An antibody Fv against a helical face of a bacterial cyclase

The surface this binder covered was a mostly helical face of a bacterial cyclase, where acidic, basic and hydrophobic side chains lay close together. The binder was an antibody Fv, and its heavy and light chains are each numbered sequentially here, without an antibody numbering scheme. However plausible they seem, all the structures and binding effects were computed, and none was measured.

The target sequence: MYRIIVTAEVEDAKKWEKGFRTHGDLFRDQTITALHFTVTKQNEACLYIECDDADTYFKLMDSDATAKAMKFDGVKRETVKIYQLDKVFDL

The starting design: VH: QVQLVQSGAEVKKPGASVKVSCKVSGYTLTDYDIHWVRQAPGKGLEWMGGFYTKIDDLIYAQKFQGRVTMTEDTSTDTAYMELSSLRSEDTAVYYCATLGSDEELPGAFDPWGRGTLVTVSS VL: QSALTQPPSASGSPGQSVTISCTGTSSDVGLIGYLSWYQQHPGKAPKLMIYEVSKRPSGVPDRFSGSKSGNTASLTVSGLQAEDEADYYCSSSSRFQGTSVFGTGTKVTVL

This is the structural model for those sequences.
């Protein structure tokens, strides 16, 4: 299991969330098993993602299907940052 | 095998504009994602922008935003790159190249045009 | 926009191997997208040598190989020949960010 953070600016928070919630099949193809997110009134989106296969996830993130979804949702794609969480602080 | 045929060398003064052409020879322009890359003398390759035809998108590199315009003429199968407000540091060889699809050479530039030298001098 | 860092030069004698690195940063999309390598002789357009990190297009000799570890990709030229003397660039293309970036370039000299 892999843990990933994605951050981006969006054109409009309401439009983004409406479109974002329609991509369930794409997210399953990306091997996403859990997806938690927020979007702010300042048009900032932040996602926490768990996936089974990081190689498939990253390959499909760079696919035509994912690029179309981001364009449809009004993501400012030049602002997207992706972090794979690889460190643990045990409490 | 697709070929990209570029227009000839140009000499421009500072403040002018230049428009470089790139003809897709023997094939249909809209089957290809045409991108533009420049190289100043003695310097590295610099991506300027291009078309992503399958997602109906045109992206410019941030450095050139506001000065570059990329267009396509499907009746002549020719792509164009126009750079305005030219400065001496815009002296470079300007290449067109095809960005590969998910199915063929994904994310790779192949083929390339031979390049067009643009010289900006006072 | 991000940059990919390469050493400015590398050299080897005929028959030896040369390895060129290409490093992105953790905030950089450069090594998350599709990674490719280009050879450029003076006065010529770049030629695709490696795509998808390690794949060779038709016509590229198998002495050219690519690999990736973390944020660093490598191009290895084994059995170095005089014709391998050229500039080499890595590139990363990200369709979801809609950007492409080239590395800073490495001049390979054959001694």
């Amino acid at each position: 299991m892999y843990r990933i953070i994605v951050t981006a600016e969006v054109e409009d928070a309401k439009k983004w969330e409406k479109g974002f919630r329609t991509h369930g099949d794409l997210f399953r193809d990306q091997t996403i098993t859990a997806l938690h997110f927020t979007v702010t009134k300042q048009n900032e989106a932040c996602l926490y993602i768990e996936c089974d296969d990081a190689d498939t996830y990253f390959k499909l993130m760079d696919s035509d299907a994912t690029a179309k979804a981001m364009k449809f949702d009004g993501v400012k794609r030049e602002t997207v940052k992706i972090y794979q969480l690889d460190k643990v602080f045990d409490l | 095998q697709v070929q990209l045929v570029q227009s000839g060398a140009e000499v421009k003064k500072p403040g002018a504009s230049v428009k470089v052409s790139c003809k897709v020879s023997g094939y249909t322009l809209t089957d290809y994602d045409i991108h533009w890359v420049r190289q100043a003398p003695g310097k590295g390759l610099e991506w300027m922008g291009g078309f992503y035809t399958k997602i109906d998108d045109l992206i410019y590199a941030q450095k050139f935003q506001g000065r570059v315009t990329m267009t396509e003429d499907t009746s002549t199968d020719t792509a164009y790159m126009e750079l305005s407000s030219l400065r001496s540091e815009d002296t470079a060889v300007y290449y067109c190249a095809t960005l590969g699809s998910d199915e063929e050479l994904p994310g790779a530039f192949d083929p390339w045009g031979r390049g067009t030298l643009v010289t900006v001098s006072s | 926009q991000s940059a990919l860092t390469q050493p400015p030069s590398a050299s080897g004698s005929p028959g030896q191997s040369v390895t060129i690195s290409c490093t992105g940063t953790s905030s950089d999309v450069g090594l998350i997208g599709y990674l490719s390598w280009y050879q450029q002789h003076p006065g010529k357009a770049p030629k695709l040598m490696i795509y998808e990190v390690s794949k060779r297009p038709s016509g590229v000799p198998d002495r050219f190989s690519g690999s990736k570890s973390g944020n660093t990709a490598s191009l290895t030229v084994s059995g170095l020949q005089a014709e391998d003397e050229a500039d080499y660039y890595c590139s990363s293309s990200s369709r979801f960010q809609g950007t492409s970036v080239f590395g800073t370039g490495t001049k390979v000299t054959v001694l």

In the starting model, the second heavy-chain CDR loop lay along target D64, A67, K68 and K71, while heavy D102 reached in from the third. The third light-chain loop covered target D62 and the hydrophobic M61, M70, V80 and I82. Each trial was built on the incumbent, the best design up to that point, and compared with it.

The first trial was light R95F. Carrying it, the binder was predicted to bind worse than the incumbent. The arginine had formed a salt bridge with target D64, rested against D62 and A67, and made backbone hydrogen bonds with D62 and R77. The variant could not be placed reliably, so we can only infer that phenylalanine was a poor substitute in these surroundings. The edit was dropped.

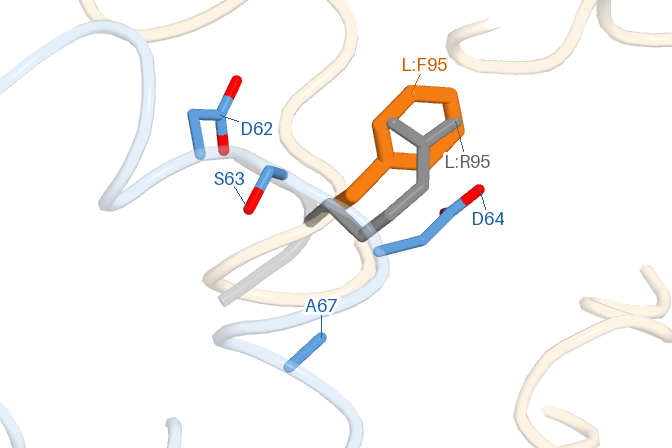
Light R95F near target D62, S63, D64 and A67, with the old side chain gray, the new one orange and the target's residues blue. Here and below, any dashes link polar atoms that lie close in one sampled model; the description keeps to bonds found in a majority of the models.

The second trial combined heavy D57E/D102S with light I32V/F96R. The prediction flagged a possible affinity loss, and again the binding pose was uncertain. Light F96 had nestled among target M61, M70, V80 and I82, an awkward place to bury a charge. That made the arginine a suspect, but the other edits also altered contacting residues, and none was kept.

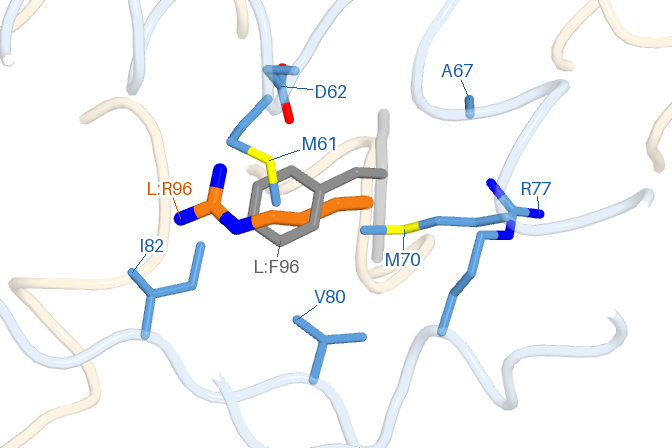
Light F96R with target M61, D62, A67, M70, R77, V80 and I82.

The third trial joined heavy Y32L/D57E to light F96I/Q97L. Here is what the set did in the model: it left affinity about unchanged. Heavy E57 kept the salt bridge to target R77 but lost K71, and heavy position 32 made no lasting contact in either form. Light I96 held on to target M70 and V80, trading M61 and I82 for T66 and A67, while light L97 shifted its hydrogen bond from V80 to R77. The changes were tolerated together, and the incumbent stayed.

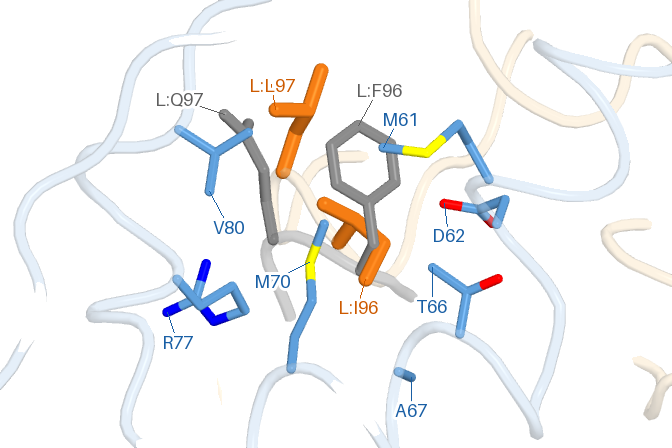
Light F96I/Q97L with target M61, D62, T66, A67, M70, R77 and V80.

The fourth trial was light I32V, and with it the binder was expected to bind much like the incumbent. The isoleucine had touched target F58 and I82, which the shorter valine no longer reached consistently. Heavy D57 also lost its salt bridge with target K71. Apparently those contacts were dispensable here, but the edit offered nothing worth keeping.

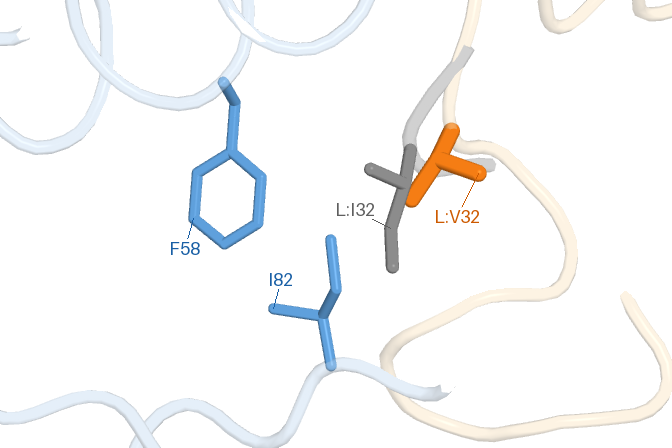
Light I32V beside target F58 and I82.

The fifth trial, light S94R, registered as a possible gain in predicted affinity. The serine had hydrogen-bonded to target D62, whereas the arginine only grazed it, and light R95 and F96 each lost a contact. Those changes did not explain the gain, although a positive charge near an aspartate may have helped. The variant became the incumbent.

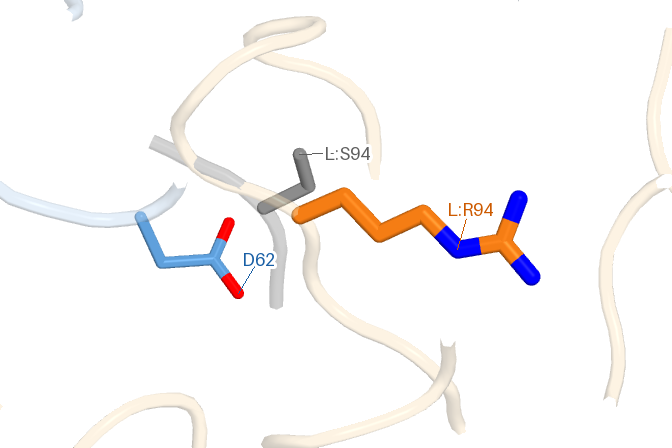
Light S94R beside target D62.

The sixth trial was heavy D57T, and its computed effect was to lower affinity. The aspartate had lain against target K71 and formed a salt bridge with R77, while threonine offered just a hydrogen bond to K71. These basic neighbors probably favored a negative charge, which fitted the earlier tolerance of glutamate. The aspartate stayed.

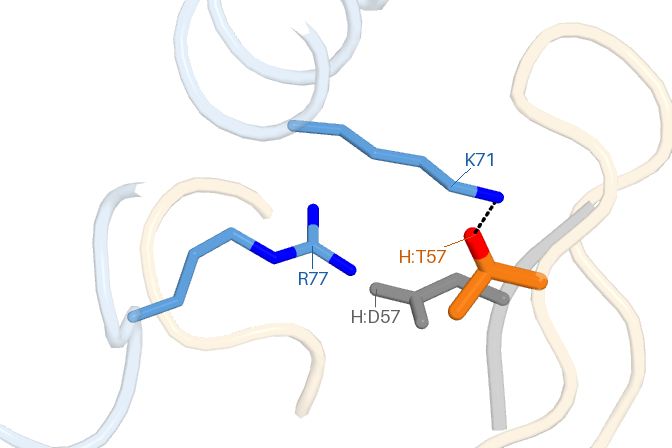
Heavy D57T with target K71 and R77.

The seventh trial brought together heavy D33N/D57S and light L31G/Q97I. Carrying these, the binder was predicted to bind far worse, and no dependable pose emerged. Heavy D33 and light L31 had lacked stable target contacts, and light Q97 had hydrogen-bonded to the backbone of target V80. Removing the charge at heavy 57 again may have contributed, but the blame could not be divided. The set was discarded.

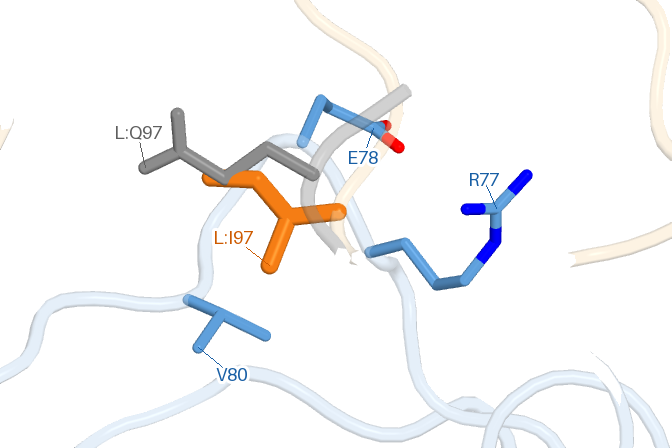
Light Q97I with target R77, E78 and V80, the variant laid onto the earlier design's pose.

The eighth trial took light L31G alone, and the prediction suggested no real effect on affinity. Neither leucine nor glycine held a persistent contact with the target. By itself, then, this edit was unlikely to account for the previous result. The leucine remained.

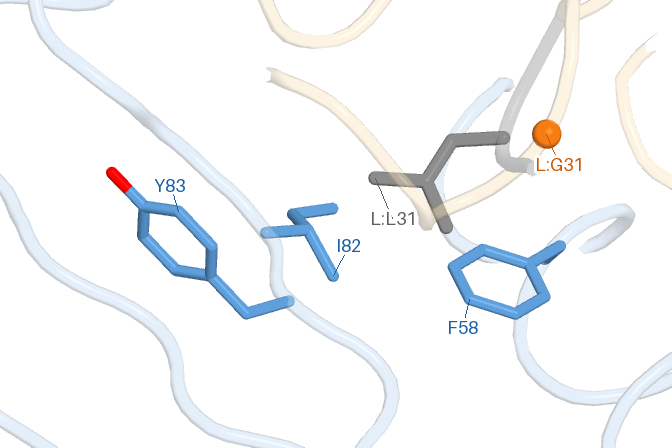
Light L31G near target F58, I82 and Y83.

The ninth trial was light F96L, which kept modelled affinity roughly where it was. Leucine preserved the packing against target M61, M70 and V80, gave up I82, and made backbone hydrogen bonds with D62 and R77. This patch seemed to accept a hydrophobic side chain with or without a ring. The incumbent was unchanged.

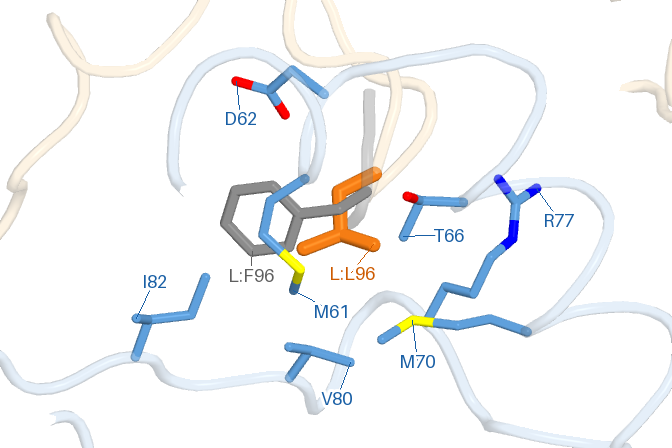
Light F96L with target M61, D62, T66, M70, R77, V80 and I82.

The tenth trial was heavy I55T, and with it the binder was predicted to bind better than the incumbent. Threonine kept the contacts with target A67 and K68 and the backbone hydrogen bond to K71, and now leaned against K71 as well. Heavy K54 gained a contact with target K68, and light Y34 engaged D62 and S63, although light R95 lost backbone hydrogen bonds. A smaller, more polar side chain may have sat more comfortably between the target lysines. The edit was carried forward.

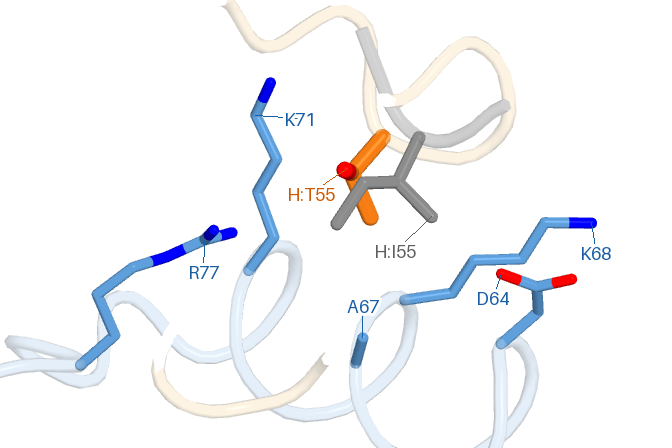
Heavy I55T with target D64, A67, K68, K71 and R77.

The eleventh trial, light G30R, was flagged for a possible rise in computed affinity. The glycine had only brushed target F58, but the arginine reached out to form a salt bridge with D86. Its length and charge plausibly brought a new part of the surface into play, and this variant took over as the incumbent.

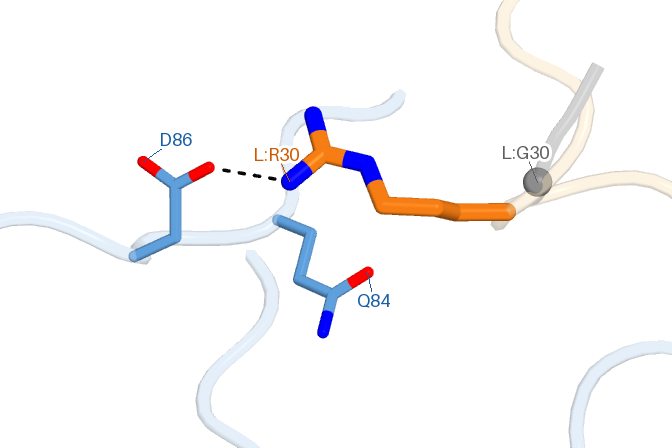
Light G30R with target Q84 and D86.

The twelfth trial combined heavy D102W with light L31V/G33R/Y34F. Together they lowered predicted affinity sharply. Heavy D102 had hydrogen-bonded to the backbone of target D64 and A65, whereas the tryptophan lay at K59 and L60. Light V31 kept the contacts that leucine had by then acquired with target F58 and I82, and light R33 found a salt bridge with D55. However, light positions 33 and 34 lost their backbone hydrogen bonds to target D62, and light R94 lost a salt bridge it had formed there. No single cause could be assigned, and the set was dropped.

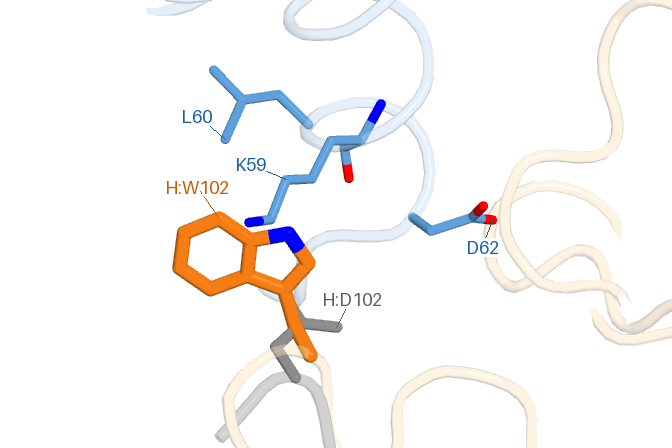
Heavy D102W with target K59, L60 and D62, the old binder laid onto the new pose.

The thirteenth trial changed only heavy D102I. Carrying it, the binder was expected to bind far worse. The aspartate had sat close to the like charge of target D64, yet it had also hydrogen-bonded to the backbone of D64 and A65, near the start of a helix, where free amide groups welcome a carboxylate. Isoleucine could not do that and made no lasting contact. Those hydrogen bonds probably outweighed the repulsion, and the aspartate was retained.

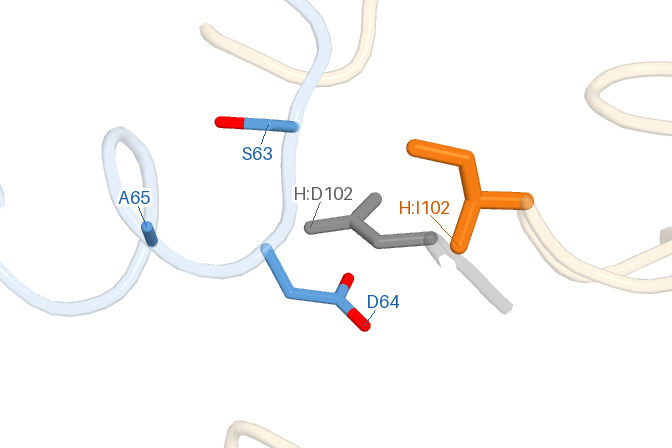
Heavy D102I with target S63, D64 and A65.

The fourteenth trial was light I32M/R95W/F96I/Q97L, and the prediction pointed to a possible affinity gain. Light W95 gave up the arginine's salt bridge with target D64 and settled against A67, M70 and R77. Light I96 kept target M70 and V80, released I82, and added packing and a backbone hydrogen bond at D62. Light L97 lost the hydrogen bond to target V80 and made only glancing contact, while light M32 made no stable contact. Elsewhere, light K68 gained a salt bridge with target D55, while light R30 exchanged D86 for F58 and heavy D57 lost its bridge to R77. The broad tryptophan may have covered surface that phenylalanine had not, but no edit could be credited alone. The whole set entered the incumbent.

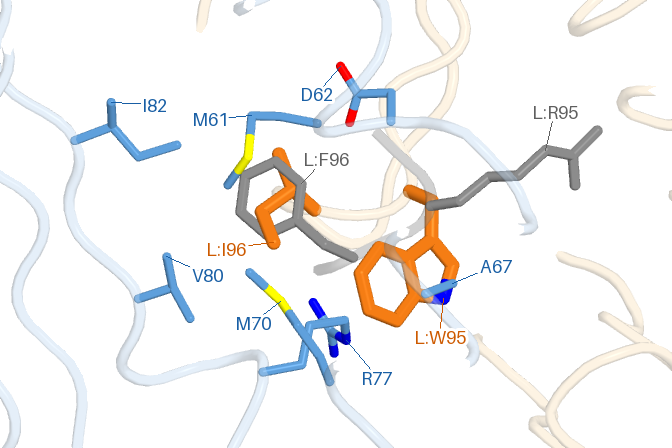
Light R95W/F96I with target M61, D62, A67, M70, R77, V80 and I82.

The fifteenth trial was heavy K54A, and it left computed affinity essentially the same. Alanine still touched target D64 and K68, but the lysine's salt bridge with D64 disappeared, as did the contact between light R30 and target F58. That bridge apparently contributed little, as is common for ion pairs exposed to water. The lysine stayed.

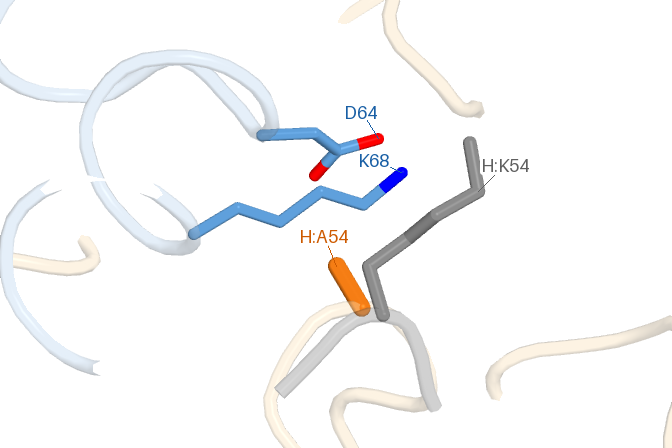
Heavy K54A with target D64 and K68.

The best design overall was therefore the one from the fourteenth trial, carrying heavy I55T and light G30R/I32M/S94R/R95W/F96I/Q97L. It was predicted to bind far better than the start, with a confidently modelled interface.

The final design: VH: QVQLVQSGAEVKKPGASVKVSCKVSGYTLTDYDIHWVRQAPGKGLEWMGGFYTKTDDLIYAQKFQGRVTMTEDTSTDTAYMELSSLRSEDTAVYYCATLGSDEELPGAFDPWGRGTLVTVSS VL: QSALTQPPSASGSPGQSVTISCTGTSSDVRLMGYLSWYQQHPGKAPKLMIYEVSKRPSGVPDRFSGSKSGNTASLTVSGLQAEDEADYYCSSSRWILGTSVFGTGTKVTVL

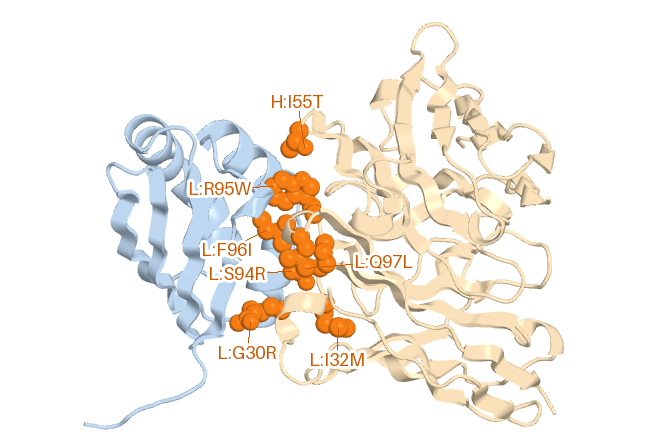
The whole final complex, with the target pale blue, the binder pale orange and the side chains that differ from the start as orange spheres.

So what did this target want? The predictions favored aspartate at heavy 102, hydrogen-bonded to the backbone of target D64 and A65, and an acidic side chain at heavy 57, facing K71 and R77. They preferred threonine to isoleucine at heavy 55. On the light chain they favored arginine at 94, beside target D62, and at 30, although its partner there varied. Light 96 suited a hydrophobic side chain against target M70 and V80, and tryptophan at light 95 did well as part of a group. Light 31 and 32 and heavy 54 tolerated smaller residues. The predictions argued against bulky hydrophobic residues at heavy 102, a neutral residue at heavy 57, phenylalanine alone at light 95 and, less certainly, a charge at light 96.